Designing a minibinder for a Streptomyces Knr4/Smi1-like protein

How does a binder grip a surface that offers so few side chains to hold? This site on a Knr4/Smi1-like domain-containing protein from Streptomyces consists largely of glycine-rich loops, with exposed backbone, many acidic groups and a few aromatic rings. Its polar groups are comfortable in water, and a binder has to compensate for the water it displaces.

The target sequence is: MWRGLIEASGAGRSCPPADPAVLQRVEQSLGHPLPPELSALLLQTDGIEGPYGEGLVWPAEQILKNNETFRTDPQTRSLYRPFVSLLFIGDNGGGDQFALLRACERADVHVWDHETDERSPVAPDLAGYVRRALESGGEDWYRQP

The starting design, a 63-residue minibinder that meets the site mainly with its first two helices, is: MNLIKAFFRMRAAKERIRQLKRAGRLTAEDMELLREIRRETRDMSPEVAREALEEFIEKILRR

A model of the two together, with the target as the first chain:
Amino acid sequence: MWRGLIEASGAGRSCPPADPAVLQRVEQSLGHPLPPELSALLLQTDGIEGPYGEGLVWPAEQILKNNETFRTDPQTRSLYRPFVSLLFIGDNGGGDQFALLRACERADVHVWDHETDERSPVAPDLAGYVRRALESGGEDWYRQP
Amino acid sequence: MNLIKAFFRMRAAKERIRQLKRAGRLTAEDMELLREIRRETRDMSPEVAREALEEFIEKILRR
């Protein structure tokens, strides 16, 4: 499913599947499971690149590293409201980051606007997020015109 | 440069690259180099990532 969607877009790049053992280590280090849709994605493609090399979905080890930084880095914590409720999964290549809510039963994707610290829903699920991002031609499709 | 300024300039660099692509000034090799740069800088500071994008842009413009 995921690899076909990426290839059909003509805009993205898929990656080799993640090792399930790596996903287990990532979950252990984060202290919580990955959302099921994200795990399923990573087992088919360990990340998704956008048309200009954006990390639309980061590889599993990068997800771990980046979330540890967002959750713990003192400089970041002094500038922004806490990120504890978010699981960051990718970026727009220009500084904005995309996240899932950790405790939410819904798989809504949110954007964190790095300039304003706003956290806004932008897609109803991971598939919708990937499709919109790949169809955008690299534009910030989630911003007002 | 603080974190916010670095993010602002990274957005501008991305937009400039998009403009070069639309103008037909990026080859397939240029796009593969861009992907490589993005992969290599993804876990570096925003300043390093931005500088790499600006160097990429300058390489294209000098051609």

All structures here, and all gains, losses and ties, are computed rather than measured. In each round, a script makes one or more substitutions in the reference, the best design so far.

1. What does R35Q do in the binder's second helix? It is predicted to be damaging. Arginine forms a salt bridge with the target's E49 and a hydrogen bond to its G50 backbone, despite lying against its positively charged R13. Glutamine trades these for a hydrogen bond to the backbone of target P51. Relieving the repulsion apparently does not repay the lost contacts, so R35 stays.

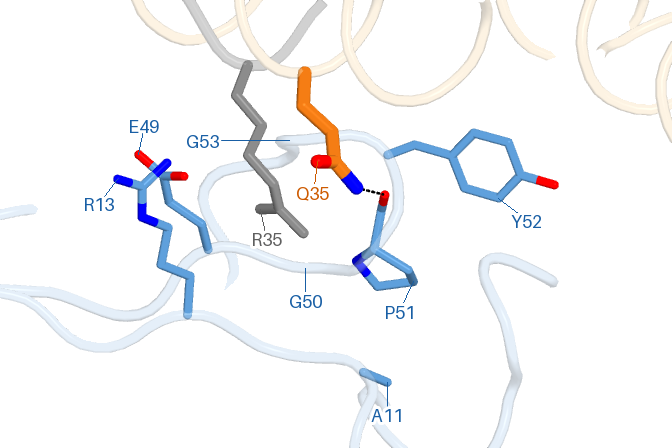
R35Q, with the old side chain in gray, the new one in orange, and target residues including R13, E49, G50 and P51 in blue. Dashes in these pictures mark polar contacts in a single prediction; only those that persist from model to model count as bonds in the text.

2. How do F7Y and K21H fare together in the first helix? The pair is predicted to be advantageous and enters the reference. Tyrosine keeps phenylalanine's packing against the target's G95, W112 and H114. Histidine rests on target Y52, as lysine does, and adds a hydrogen bond to it. That bond is a plausible source of the gain, but neither substitution is tested alone.

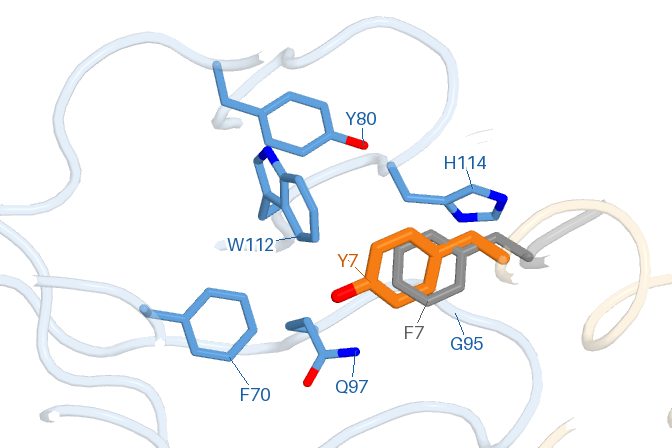
F7Y among the target's Y80, G95, W112 and H114.

3. What happens with M10H and R42H, one on each helix? The combination is predicted to be damaging and is dropped. Binder position 10 still touches target G94. At position 42, arginine bridges to the target's E49, hydrogen-bonds to its G53 backbone and contacts its G55 and Q62, whereas histidine only leans on Q62. Losing that network probably matters, although M10H may share the blame.

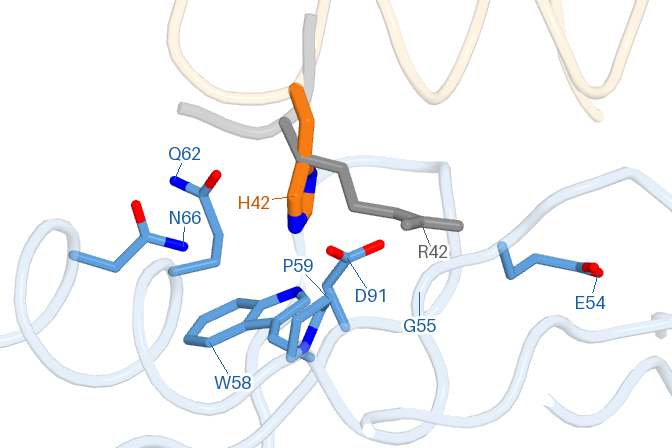
R42H near the target's G55, W58 and Q62.

4. What comes of reversing a charge in the first helix with R11E? The change is predicted to be advantageous, and E11 is carried forward. Arginine pairs with the target's E115 but crowds its R143. Glutamate removes both interactions and sits near the target's acidic D96 and D140, while binder K14 loses a salt bridge. Escaping R143's repulsion may help, but the contacts do not clearly explain the gain.

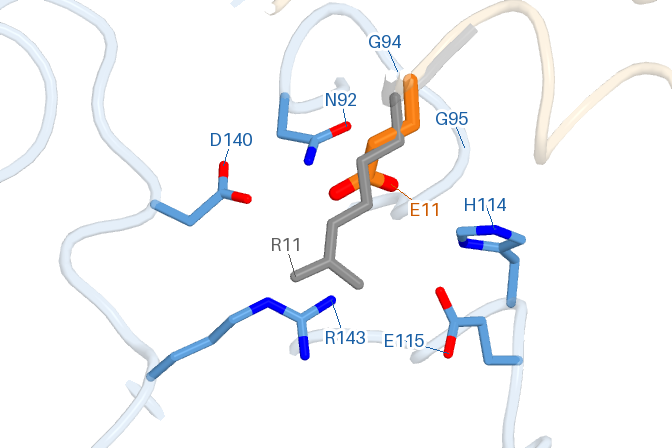
R11E beside the target's G94, E115, D140 and R143.

5. How does this reference respond to R35H? The substitution is predicted to be strongly damaging and is not kept. Histidine hydrogen-bonds to the target's R13, E49 and P51 backbone, but gives up arginine's salt bridge with E49. Farther away, binder L3 loses target Q75 and T76, and binder Y7 loses target W112. The cost may lie in how the whole binder sits.

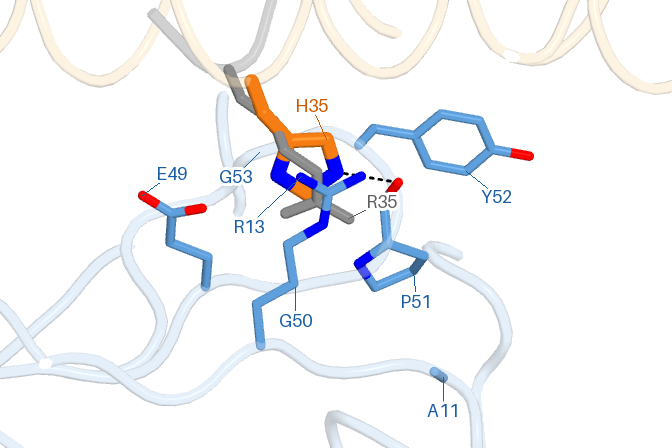
R35H with the target's R13, E49, P51 and G53.

6. Does M10L, exchanging one hydrophobic side chain for another, make a difference? It is predicted to be damaging, so methionine remains. Both residues lie against the target's G94, and the variant even gains a salt bridge between binder R22 and target E139. These contacts leave the decline unexplained.

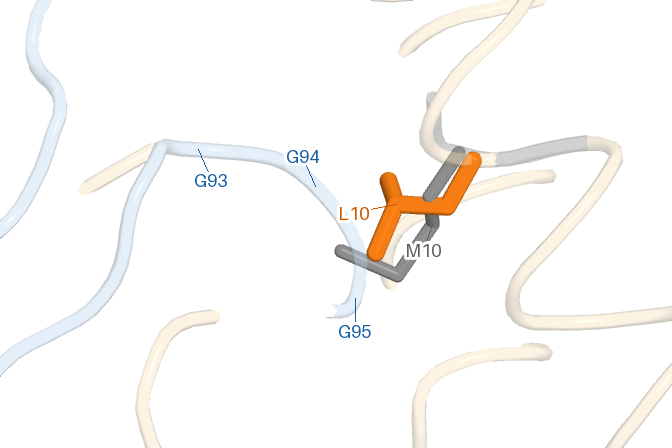
M10L next to the target's G93, G94 and G95.

7. What is the effect of Y7Q in the first helix? The prediction is that it is severely damaging, and Y7 stays. Tyrosine lies against the target's G95, W112 and H114, while glutamine only grazes that patch. Binder L3 also loses its hold on target Q75, T76 and L79. A broad ring probably anchors this end of the helix as a flexible amide cannot.

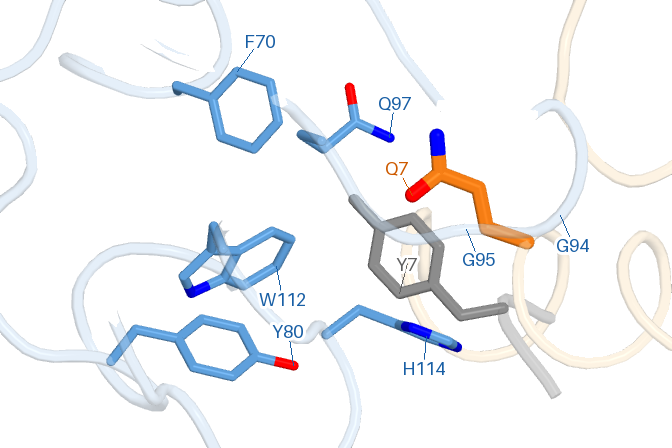
Y7Q amid the target's G95, Q97, W112 and H114.

8. What if R38N shortens a side chain in the second helix? This is predicted to be advantageous and gives a new reference. Arginine reaches across to the backbone of target G93. Asparagine instead hydrogen-bonds to the backbone of target Y52, while staying against neighboring G53. A compact amide may suit this exposed loop, though contacts also shift elsewhere: binder R22 replaces R18 as the salt-bridge partner of target E139.

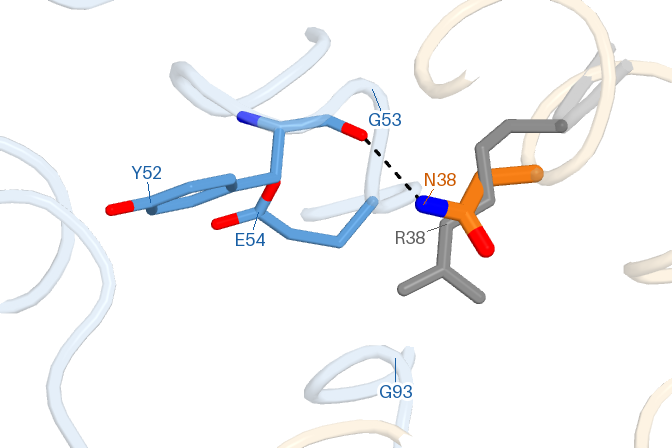
R38N by the target's Y52, G53 and G93.

9. How does the first helix take F8P? Proline is predicted to be highly damaging and is discarded. Both residues merely brush the target's H114, so direct contacts say little. Proline lacks the amide hydrogen needed for helical hydrogen bonding and may distort the helix. That would fit the contacts lost at binder L3 and distant R42.

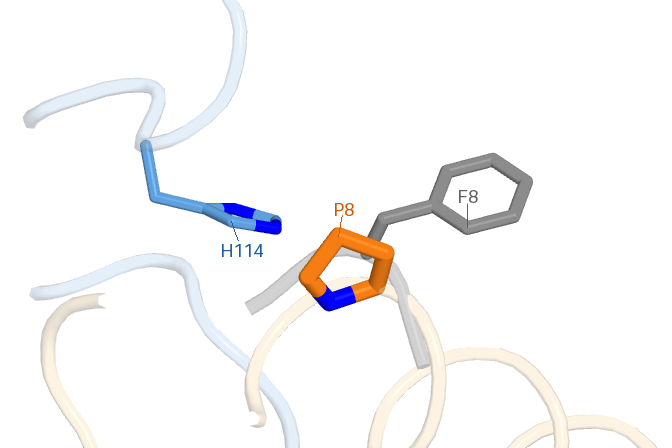
F8P near the target's H114.

10. What follows when R39W puts a large ring on the second helix? It is predicted to be strongly damaging, leaving the reference unchanged. Tryptophan touches a wider area, including the target's C15, I48 and P59, but forfeits arginine's salt bridge with target E49. The binder shifts, and its L3 leaves target Q75, T76 and L79. The extra local packing seems to come at the expense of the overall fit.

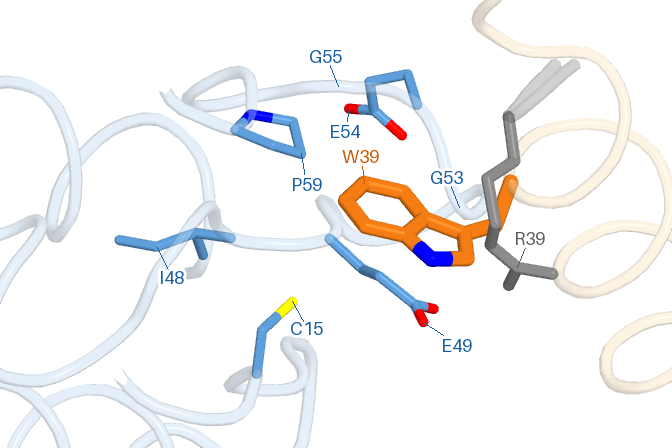
R39W among the target's C15, I48, E49 and P59.

11. Where does E11S lead? Serine is predicted to be damaging, so glutamate is retained. In the current reference, binder E11 forms a salt bridge with target R143 and both touches and hydrogen-bonds to target H114. Serine keeps only the backbone hydrogen bond to target G94. Glutamate's reach and charge appear to be worth the repulsion from nearby acids.

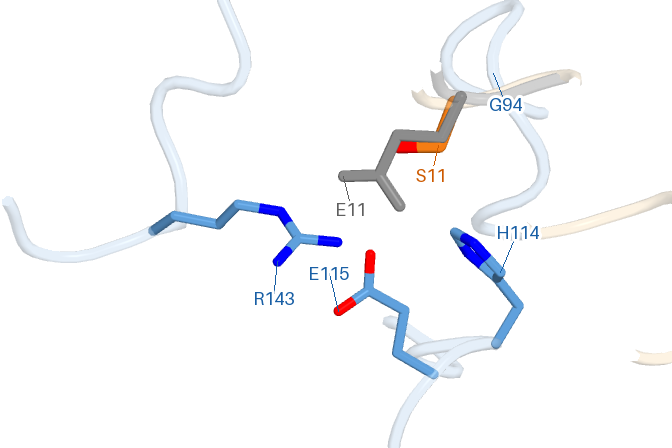
E11S with the target's G94, H114 and R143.

12. What does the charge reversal R39D bring? It is predicted to be severely damaging and is set aside. Arginine pairs with the target's E49, whereas the aspartate variant cannot be placed reliably on the target, so its contacts are unknown. Repulsion from E49 is plausible, and together with R39W this suggests that the position needs its positive charge.

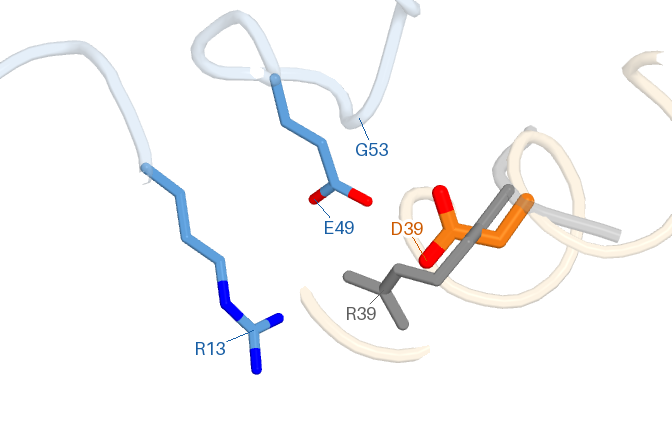
R39D, laid onto the earlier design's pose, near the target's R13, E49 and G53.

13. How does R35H fare with N38 now in the binder? Here it is predicted to be advantageous, and it joins the reference. Arginine at this stage already lacks its salt bridge to target E49, so there may be less to lose than in round 5. Histidine keeps the packing on target Y52 and G53 and hydrogen-bonds to the target's R13 and its G50 and G53 backbone. Binder E32 also gains a salt bridge with R13.

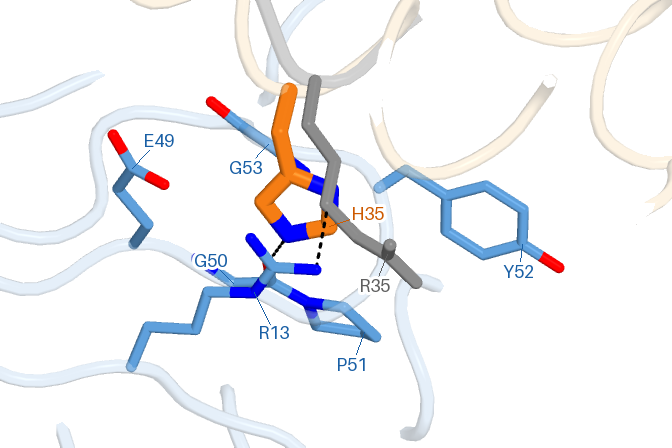
R35H beside the target's R13, G50, Y52 and G53.

14. What about R18K in the first helix together with N38R? The pair is predicted to be highly damaging and is rejected. Lysine exchanges arginine's salt bridge with target E54 for one with target E139, while binder R38 reaches target G93 again. Binder E11 and K14 both lose contacts with target G94. Undoing round 8 probably contributes, but the two effects cannot be separated.

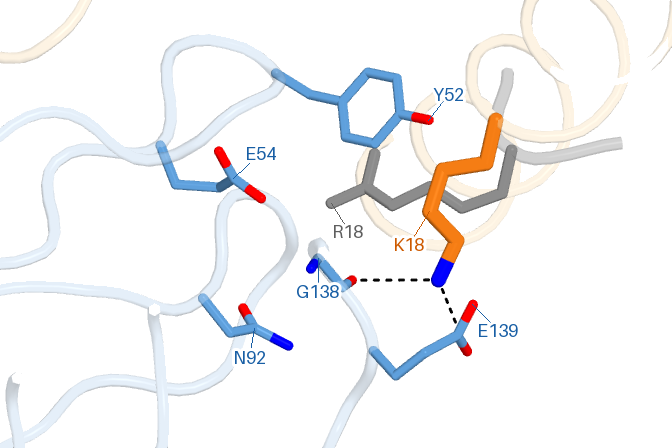
R18K among the target's Y52, E54, G138 and E139.

15. What do the neighboring substitutions I17R and R18G do? Together they are predicted to be strongly damaging, and neither is kept. Binder R17 meets target Y52 more fully than isoleucine does. Glycine, however, loses R18's packing on that ring, its salt bridge to target E54 and its hydrogen bond to the target's G138 backbone. Glycine also tends to loosen helices, making R18G the likelier, though unproven, cause.

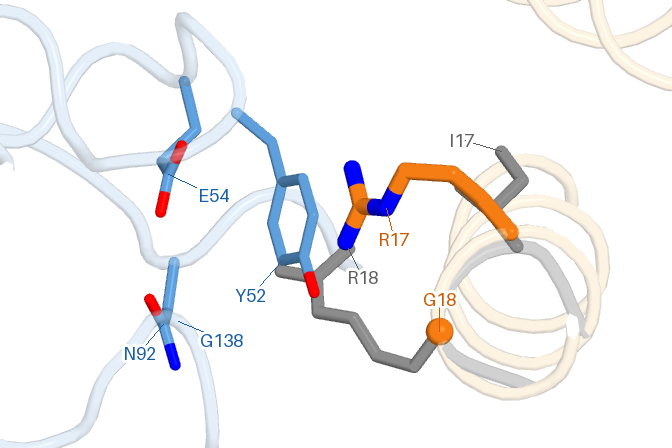
I17R and R18G near the target's Y52, E54 and G138.

16. How does F8R affect the design? It is predicted to be tolerated, with essentially no change, so the reference keeps F8. Phenylalanine now rests against the target's H114 and E115, while arginine leaves H114 and forms a salt bridge with E115. The new charge pair may roughly offset the lost packing.

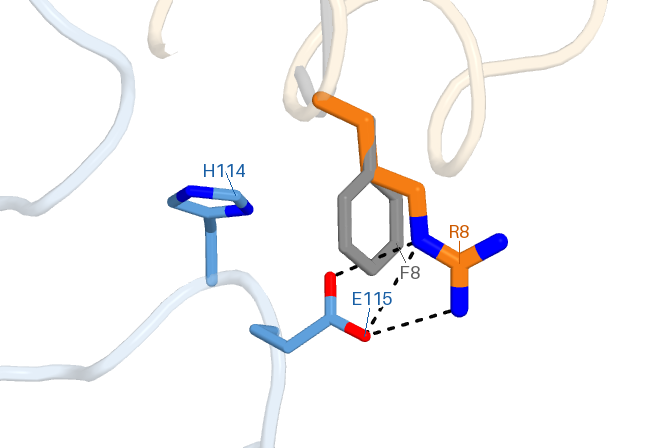
F8R alongside the target's H114 and E115.

17. What is the result of H21L in the first helix? Leucine is predicted to be severely damaging, and H21 remains. Both side chains contact the target's Y52, but only histidine can hydrogen-bond to it. Binder E11 also rearranges, losing its bonds to target G94 and H114. The result suggests that Y52 needs a polar partner here as well as packing.

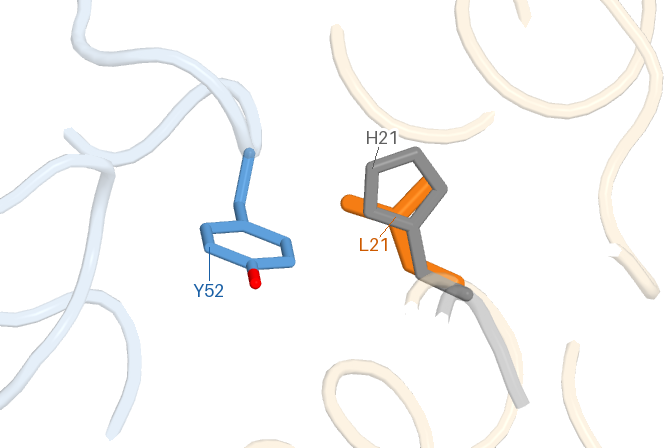
H21L next to the target's Y52.

18. What happens when M1S, F8R and M10L arrive together? The trio is predicted to be advantageous and becomes the reference. At the binder's tip, serine touches target L79, where methionine has no consistent contact. Binder R8 trades ring packing for a salt bridge with target E115, and L10 stays on target G94. Singly, F8R is neutral and M10L damaging, the latter in an earlier reference, so the gain could reflect M1S, the combination or the changed surroundings.

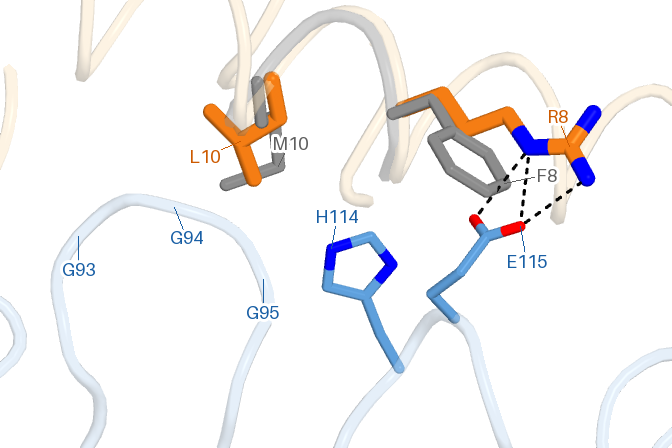
F8R and M10L with the target's G94, H114 and E115.

19. What does the reversion H35R do? It is predicted to be tolerated, with no clear gain or loss, and H35 stays. Arginine preserves the packing on target Y52 and G53, but replaces histidine's hydrogen bonds with one to the target's P51 backbone. Binder E32 loses its salt bridge with target R13. The contacts do not explain why histidine's edge from round 13 disappears.

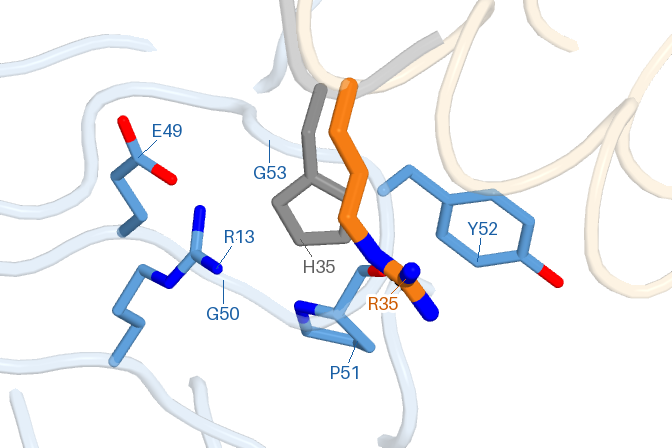
H35R amid the target's R13, P51, Y52 and G53.

The best design overall comes from round 18 and carries M1S, F7Y, F8R, M10L, R11E, K21H, R35H and R38N. It is predicted to be far better than the start, with a confidently modelled interface.

Its sequence is: SNLIKAYRRLEAAKERIRQLHRAGRLTAEDMELLHEINRETRDMSPEVAREALEEFIEKILRR

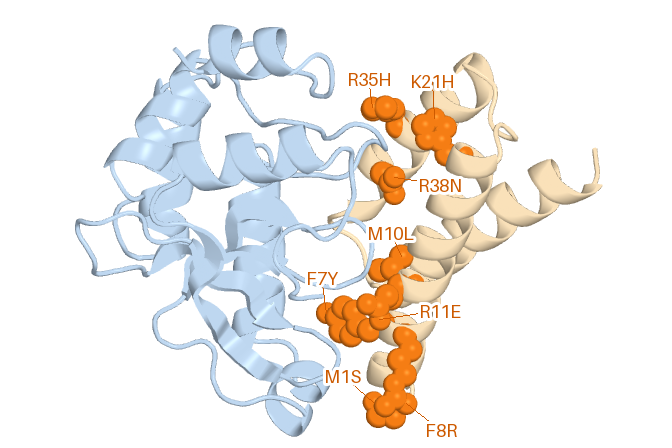
The final complex, with the target in pale blue, the binder in pale orange and the side chains that differ from the start as orange spheres.

So what does this target want? On the binder's first helix, the predictions favor an aromatic ring at position 7 against target G95, W112 and H114, glutamate at 11 to reach target H114 and R143, and histidine at 21 to hydrogen-bond with target Y52. Arginine at 18 also looks valuable, although it is only changed alongside other residues.

On the second helix, they favor a compact amide at 38 against the target's loop backbone, and arginine at 39, and probably 42, facing target E49. Binder position 35 can take histidine or arginine, depending on its surroundings. The predictions argue against proline, and probably glycine, within the first helix, against an acid or bulky ring at 39, and against exchanging the polar contact at 21 for hydrophobic packing alone.